Side-chain choices in a minibinder for the bacterial ribonuclease P protein

The binder covers a patch on the protein component of bacterial ribonuclease P, the enzyme that trims the 5′ end of precursor tRNA. The patch consists of one face of a helix, where nonpolar side chains lie among basic ones, and a neighboring strand and loop. The 64-residue binder meets it with two helices.

Target sequence: MALKLFTIKKRSTFVMVRKLGSYIKGKNINVQILHNQNLEKSIGVGYTASKKIGNAVKRNKAKRIMRELARKIIINGKINSYYVLIAKSSLLDEKFSNLLIELKEKIND

Starting binder: NLFSGEPLTEAEKETVMRIVDALIASMKRIVARLRREGKSEEFVLRVKRLYQAIINRLLELAEQ

Nothing here is measured in a laboratory: every structure and every outcome is a computed prediction.

At the start, the binder's first helix lies against target Lys19 and Leu20, while its second runs from target Gln37 past Leu20, Met16 and Val15 to Ser12 and Lys10. Each trial mutates the running best, initially the starting binder, and mutations carry forward only when they improve on it.

Trial 1. E63R replaces binder Glu63, which sits at the end of the second helix, touching and hydrogen bonding to target Ser12. The mutation is predicted to be very harmful, and the variant cannot be placed reliably on the target. A likely cause is repulsion between the new positive charge and nearby target Lys10 and Arg11.

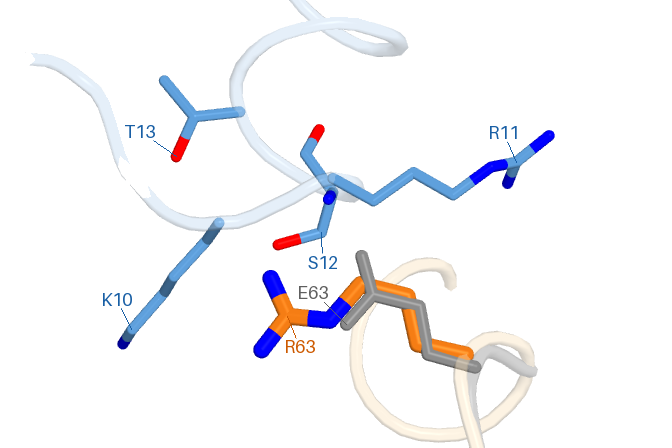
E63R overlaid on the earlier pose near target Lys10, Arg11 and Ser12, with the old side chain gray, the new one orange and target residues blue. Throughout, dashed lines are the polar contacts of just the one model drawn; the text follows the consensus of the predictions, so the two can differ.

Trial 2. D21N+L59M changes binder Asp21, the first helix's salt-bridge partner for target Lys19, and binder Leu59, which rests on target Ser12, Val15 and Met16. The variant is predicted to bind worse, and its contacts are uncertain. Either the lost charge pair or the more flexible methionine could be responsible.

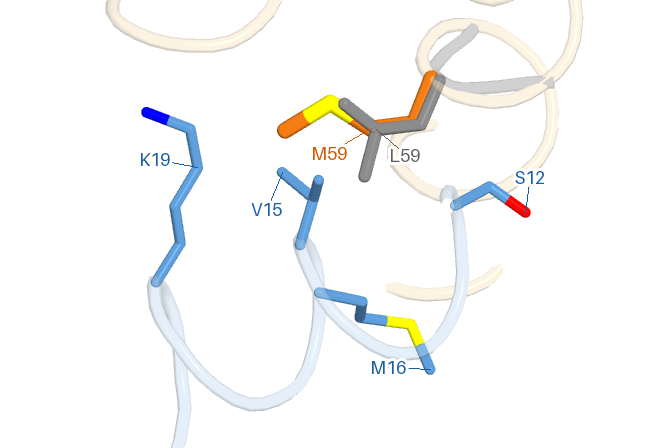
L59M overlaid on the earlier pose, with target Ser12, Val15, Met16 and Lys19.

Trial 3. N56S+E63K alters two second-helix residues: Asn56, against target Met16, and Glu63, against target Ser12. The calculation disfavors the pair and gives no dependable arrangement. Lysine may meet the same repulsion proposed for arginine, although the serine's share is unknown.

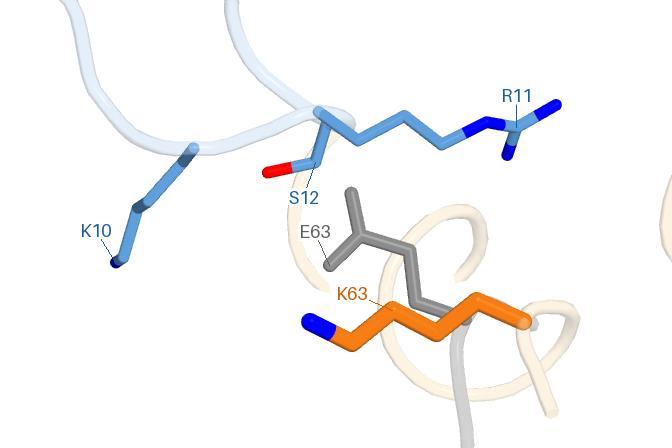
E63K beside target Lys10, Arg11 and Ser12.

Trial 4. L59P+E63Q replaces binder Leu59 and Glu63, both in contact with the target helix around Ser12. This is predicted to weaken binding greatly, leaving the complex poorly defined. Proline lacks the backbone NH that a helix needs, so distortion is plausible, but the lost negative charge may also matter.

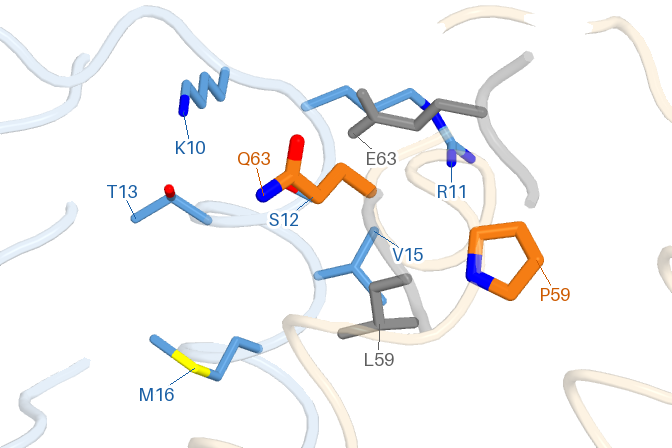
L59P+E63Q overlaid on the earlier pose, with target residues including Lys10, Ser12, Val15 and Met16.

Trial 5. Q52A+N56D changes binder Gln52, which touches target Leu20 and hydrogen bonds to target Gln37, along with binder Asn56, one turn away on target Met16. The pair is predicted to be harmful, and no trustworthy contacts emerge. Alanine may leave Leu20 less covered, and aspartate is generally a poor helix former.

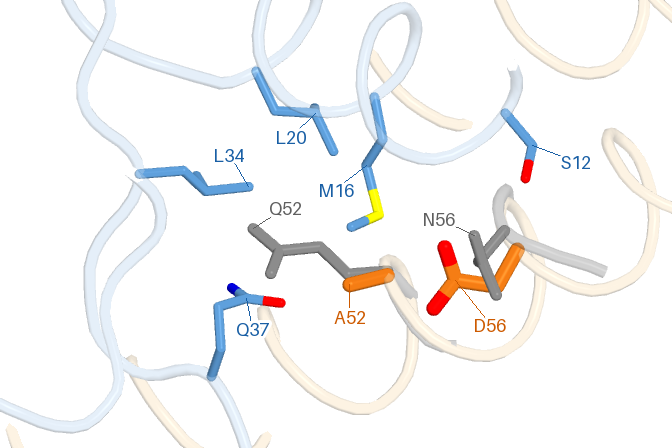
Q52A+N56D overlaid on the earlier pose, near target Met16, Leu20, Leu34 and Gln37.

Trial 6. Q52M+N56E puts methionine and glutamate at the same two positions, facing target Leu20, Gln37 and Met16. The change is predicted to be harmless but brings no gain. Binder Met52 keeps the contact with Leu20, and binder Glu56 the contact with Met16. The hydrogen bond to Gln37 disappears, so it seems dispensable or is offset by nonpolar packing.

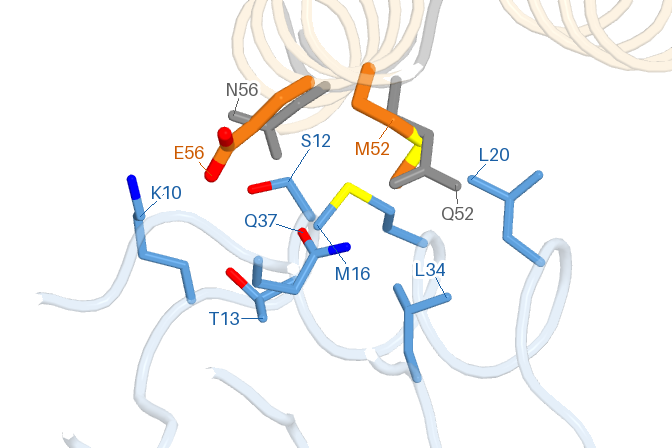
Q52M+N56E among target residues including Met16, Leu20, Leu34 and Gln37.

Trial 7. I24E+E60Q replaces binder Ile24, which lies on target Lys19 and Leu20, and binder Glu60, which forms a salt bridge with target Lys10. Predicted binding weakens, and the binder's position becomes unclear. A carboxylate against leucine may be costly, as may losing the charge opposite Lys10.

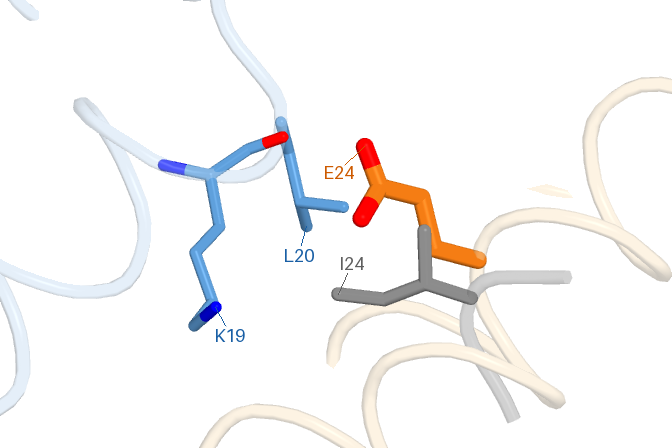
I24E beside target Lys19 and Leu20.

Trial 8. I24D+E63D substitutes aspartate for binder Ile24, over target Lys19 and Leu20, and for binder Glu63, at target Ser12. The calculation strongly disfavors this variant and cannot settle its placement. Position 24 again gains a charge beside a nonpolar surface, and the shorter acid at 63 may reach the target less well.

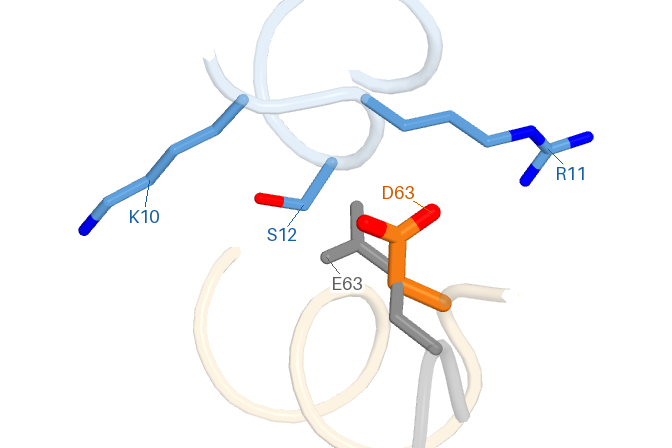
E63D overlaid on the earlier pose, with target Lys10, Arg11 and Ser12.

Trial 9. L45F+Q52R enlarges binder Leu45, which only grazes target Asn36, and binder Gln52, which meets target Leu20 and Gln37. The variant is predicted to bind far worse. Without a reliable structure, crowding by phenylalanine and an unwelcome positive charge near Leu20 both remain possible explanations.

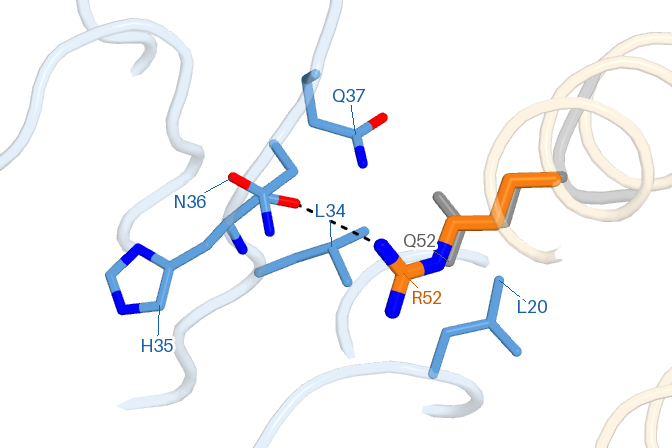
Q52R with target Leu20 and Leu34 through Gln37.

Trial 10. M27L+Q52D changes binder Met27, in marginal contact with target Leu20 from the first helix, and binder Gln52, which rests on that leucine from the second. The mutations are predicted to be harmful, with the new contacts unresolved. A short, charged aspartate probably suits Leu20 poorly, though M27L is not tested alone.

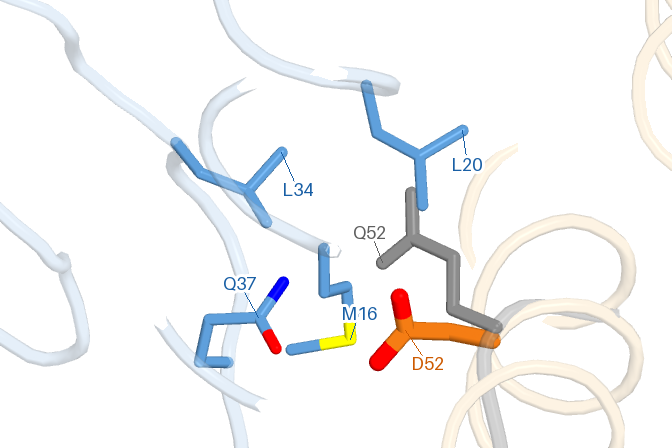
Q52D overlaid on the earlier pose, with target Met16, Leu20, Leu34 and Gln37.

Trial 11. E60D shortens binder Glu60, the salt-bridge partner of target Lys10. Predicted binding is essentially unchanged, so the starting binder remains the running best. Binder Asp60 keeps the salt bridge and gains a hydrogen bond to target Ser12, while binder Glu63 loses its own. One acid appears to stand in for the other.

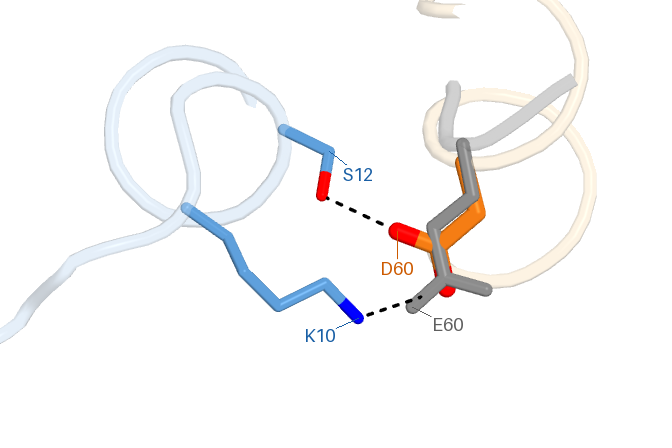
E60D beside target Lys10 and Ser12.

Trial 12. I24V+R49Q trims binder Ile24, on target Lys19 and Leu20, and neutralizes binder Arg49, which brushes target Asn36. The pair is predicted to strengthen binding and becomes the running best. Binder Val24 now touches only Leu20, binder Met27 settles against that leucine too, and binder Gln49 still scarcely reaches Asn36. Closer packing or less positive charge facing a basic target could explain the gain, and neither mutation can be credited alone.

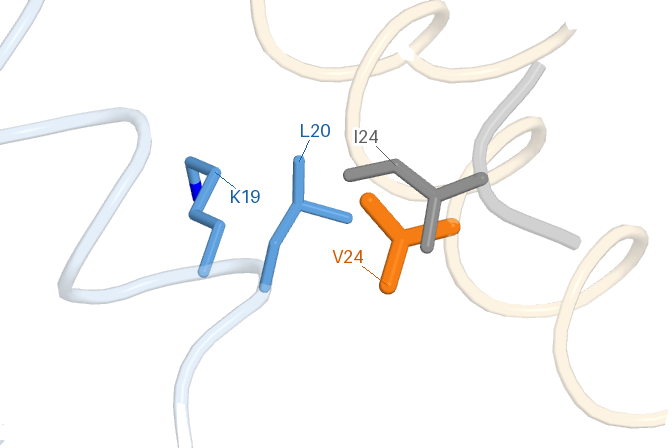
I24V beside target Lys19 and Leu20.

Trial 13. Q52W+N56R replaces binder Gln52, at target Leu20 and Gln37, and binder Asn56, at target Met16. The calculation favors this variant, and both mutations carry forward. Binder Trp52 spans target Met16, Leu20 and Asn36, while binder Arg56 lies along Met16 and takes over the hydrogen bond to Gln37. Together they seem to cover more nonpolar surface while preserving a polar link.

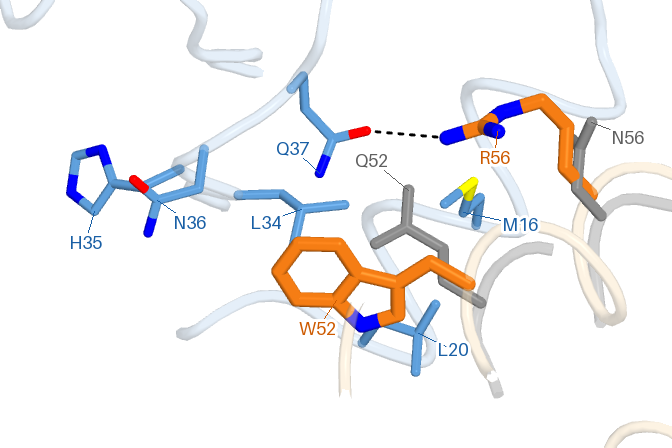
Q52W+N56R with target Met16, Leu20 and Leu34 through Gln37.

Trial 14. W52Y exchanges the aromatic side chain of binder Trp52, which contacts target Met16, Leu20 and Asn36. The mutation is predicted to be helpful and joins the running best. Binder Tyr52 keeps Met16 and Leu20 and reaches target Leu34 in place of Asn36. Binder Gln49 gains a hydrogen bond to the backbone of Asn36, and binder Glu63 gains packing against target Ser12. The smaller ring may let the whole helix seat more closely.

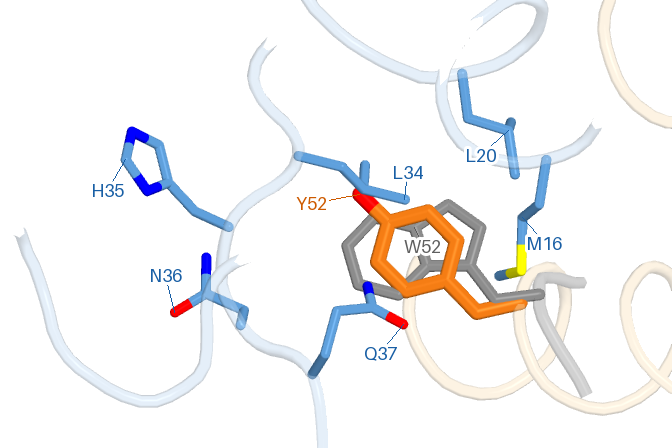
W52Y with target Met16, Leu20 and Leu34 through Gln37.

Trial 15. Y52N+R56I replaces binder Tyr52, on target Met16, Leu20 and Leu34, and binder Arg56, on target Met16 and Gln37. The result is predicted to bind much worse. Binder Asn52 hardly reaches Leu20 or Gln37, binder Ile56 touches target Ser12 and Met16, and the hydrogen bonds to Gln37 and the target's Asn36 backbone are gone. Lost aromatic packing and lost polar links probably both contribute.

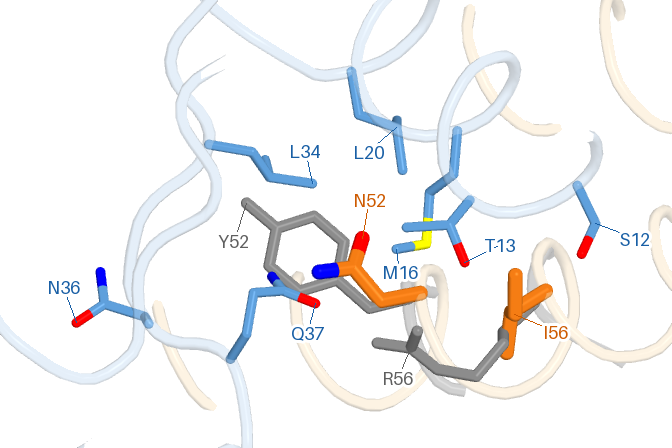
Y52N+R56I among target residues including Ser12, Met16, Leu20, Leu34 and Gln37.

Trial 16. L50I changes binder Leu50, a second-helix residue with no consistent target contact. The predicted effect is neutral, and the running best keeps its leucine. Isoleucine makes no lasting contact either, which probably explains the indifference.

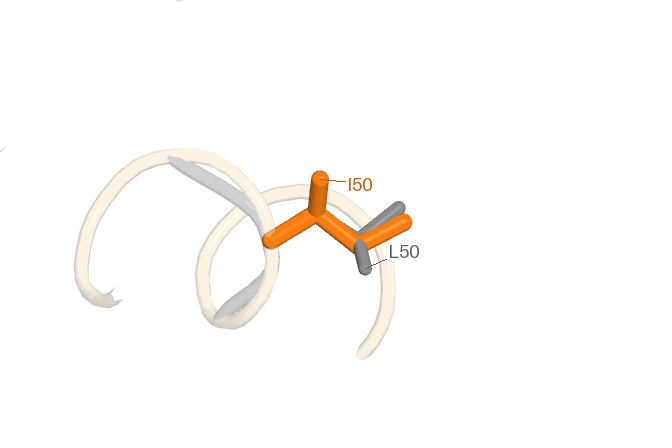
L50I, with no target residue near enough to draw.

Trial 17. L45A+Y52M changes binder Leu45, which by now rests against target Asn36, and binder Tyr52, over target Met16, Leu20 and Leu34. The pair is strongly disfavored by the calculation, which yields no convincing complex. Methionine is tolerated in trial 6, but there it replaces glutamine. Here it may fall short of tyrosine's broad ring, while alanine may give up the Asn36 contact.

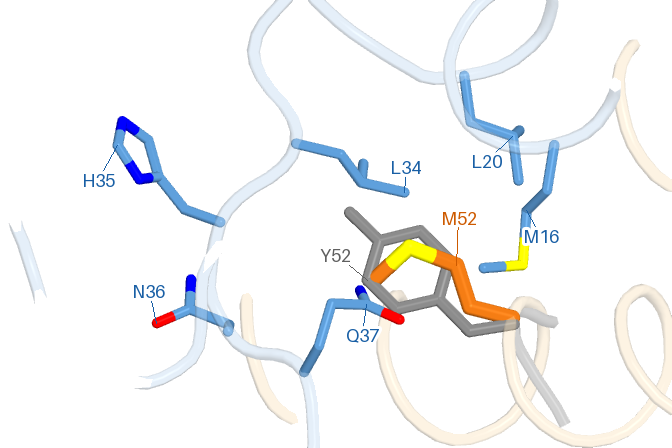
Y52M with target Met16, Leu20 and Leu34 through Gln37.

The best design overall comes from trial 14. It carries I24V+R49Q+Q52Y+N56R and is predicted to bind far better than the start, with a confidently modelled interface.

Final binder: NLFSGEPLTEAEKETVMRIVDALVASMKRIVARLRREGKSEEFVLRVKQLYYAIIRRLLELAEQ

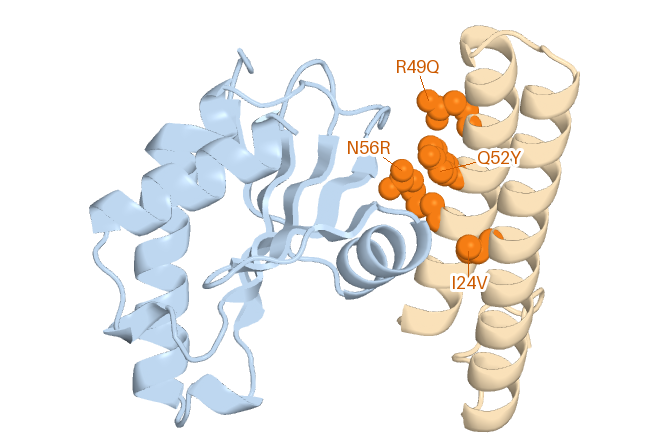
The whole final complex, with the target pale blue, the binder pale orange and the side chains that differ from the start as orange spheres.

The predictions favor a binder that covers target Met16, Leu20 and Leu34 with an aromatic ring at position 52, where tyrosine does better than tryptophan. Nonpolar binder side chains extend this core: Val24, Met27 and Ile55 on target Leu20, Val20 on target Lys19, and Leu59 on target Ser12, Val15 and Met16.

At the target's loop, the favored design sets binder Leu45 against Asn36 and uses long polar side chains, Gln49 and Arg56, to hydrogen bond to the Asn36 backbone and to Gln37. Acids suit the target's basic helix, with binder Asp21 pairing with Lys19 and binder Glu63 bonding to Ser12. Either acid is tolerated at position 60, although its salt bridge is not among the final contacts.

The clearest thing to avoid is a positive charge at binder position 63. Paired mutations, whose individual effects are less certain, also argue against acids at 24, proline at 59, and short or charged side chains at 52.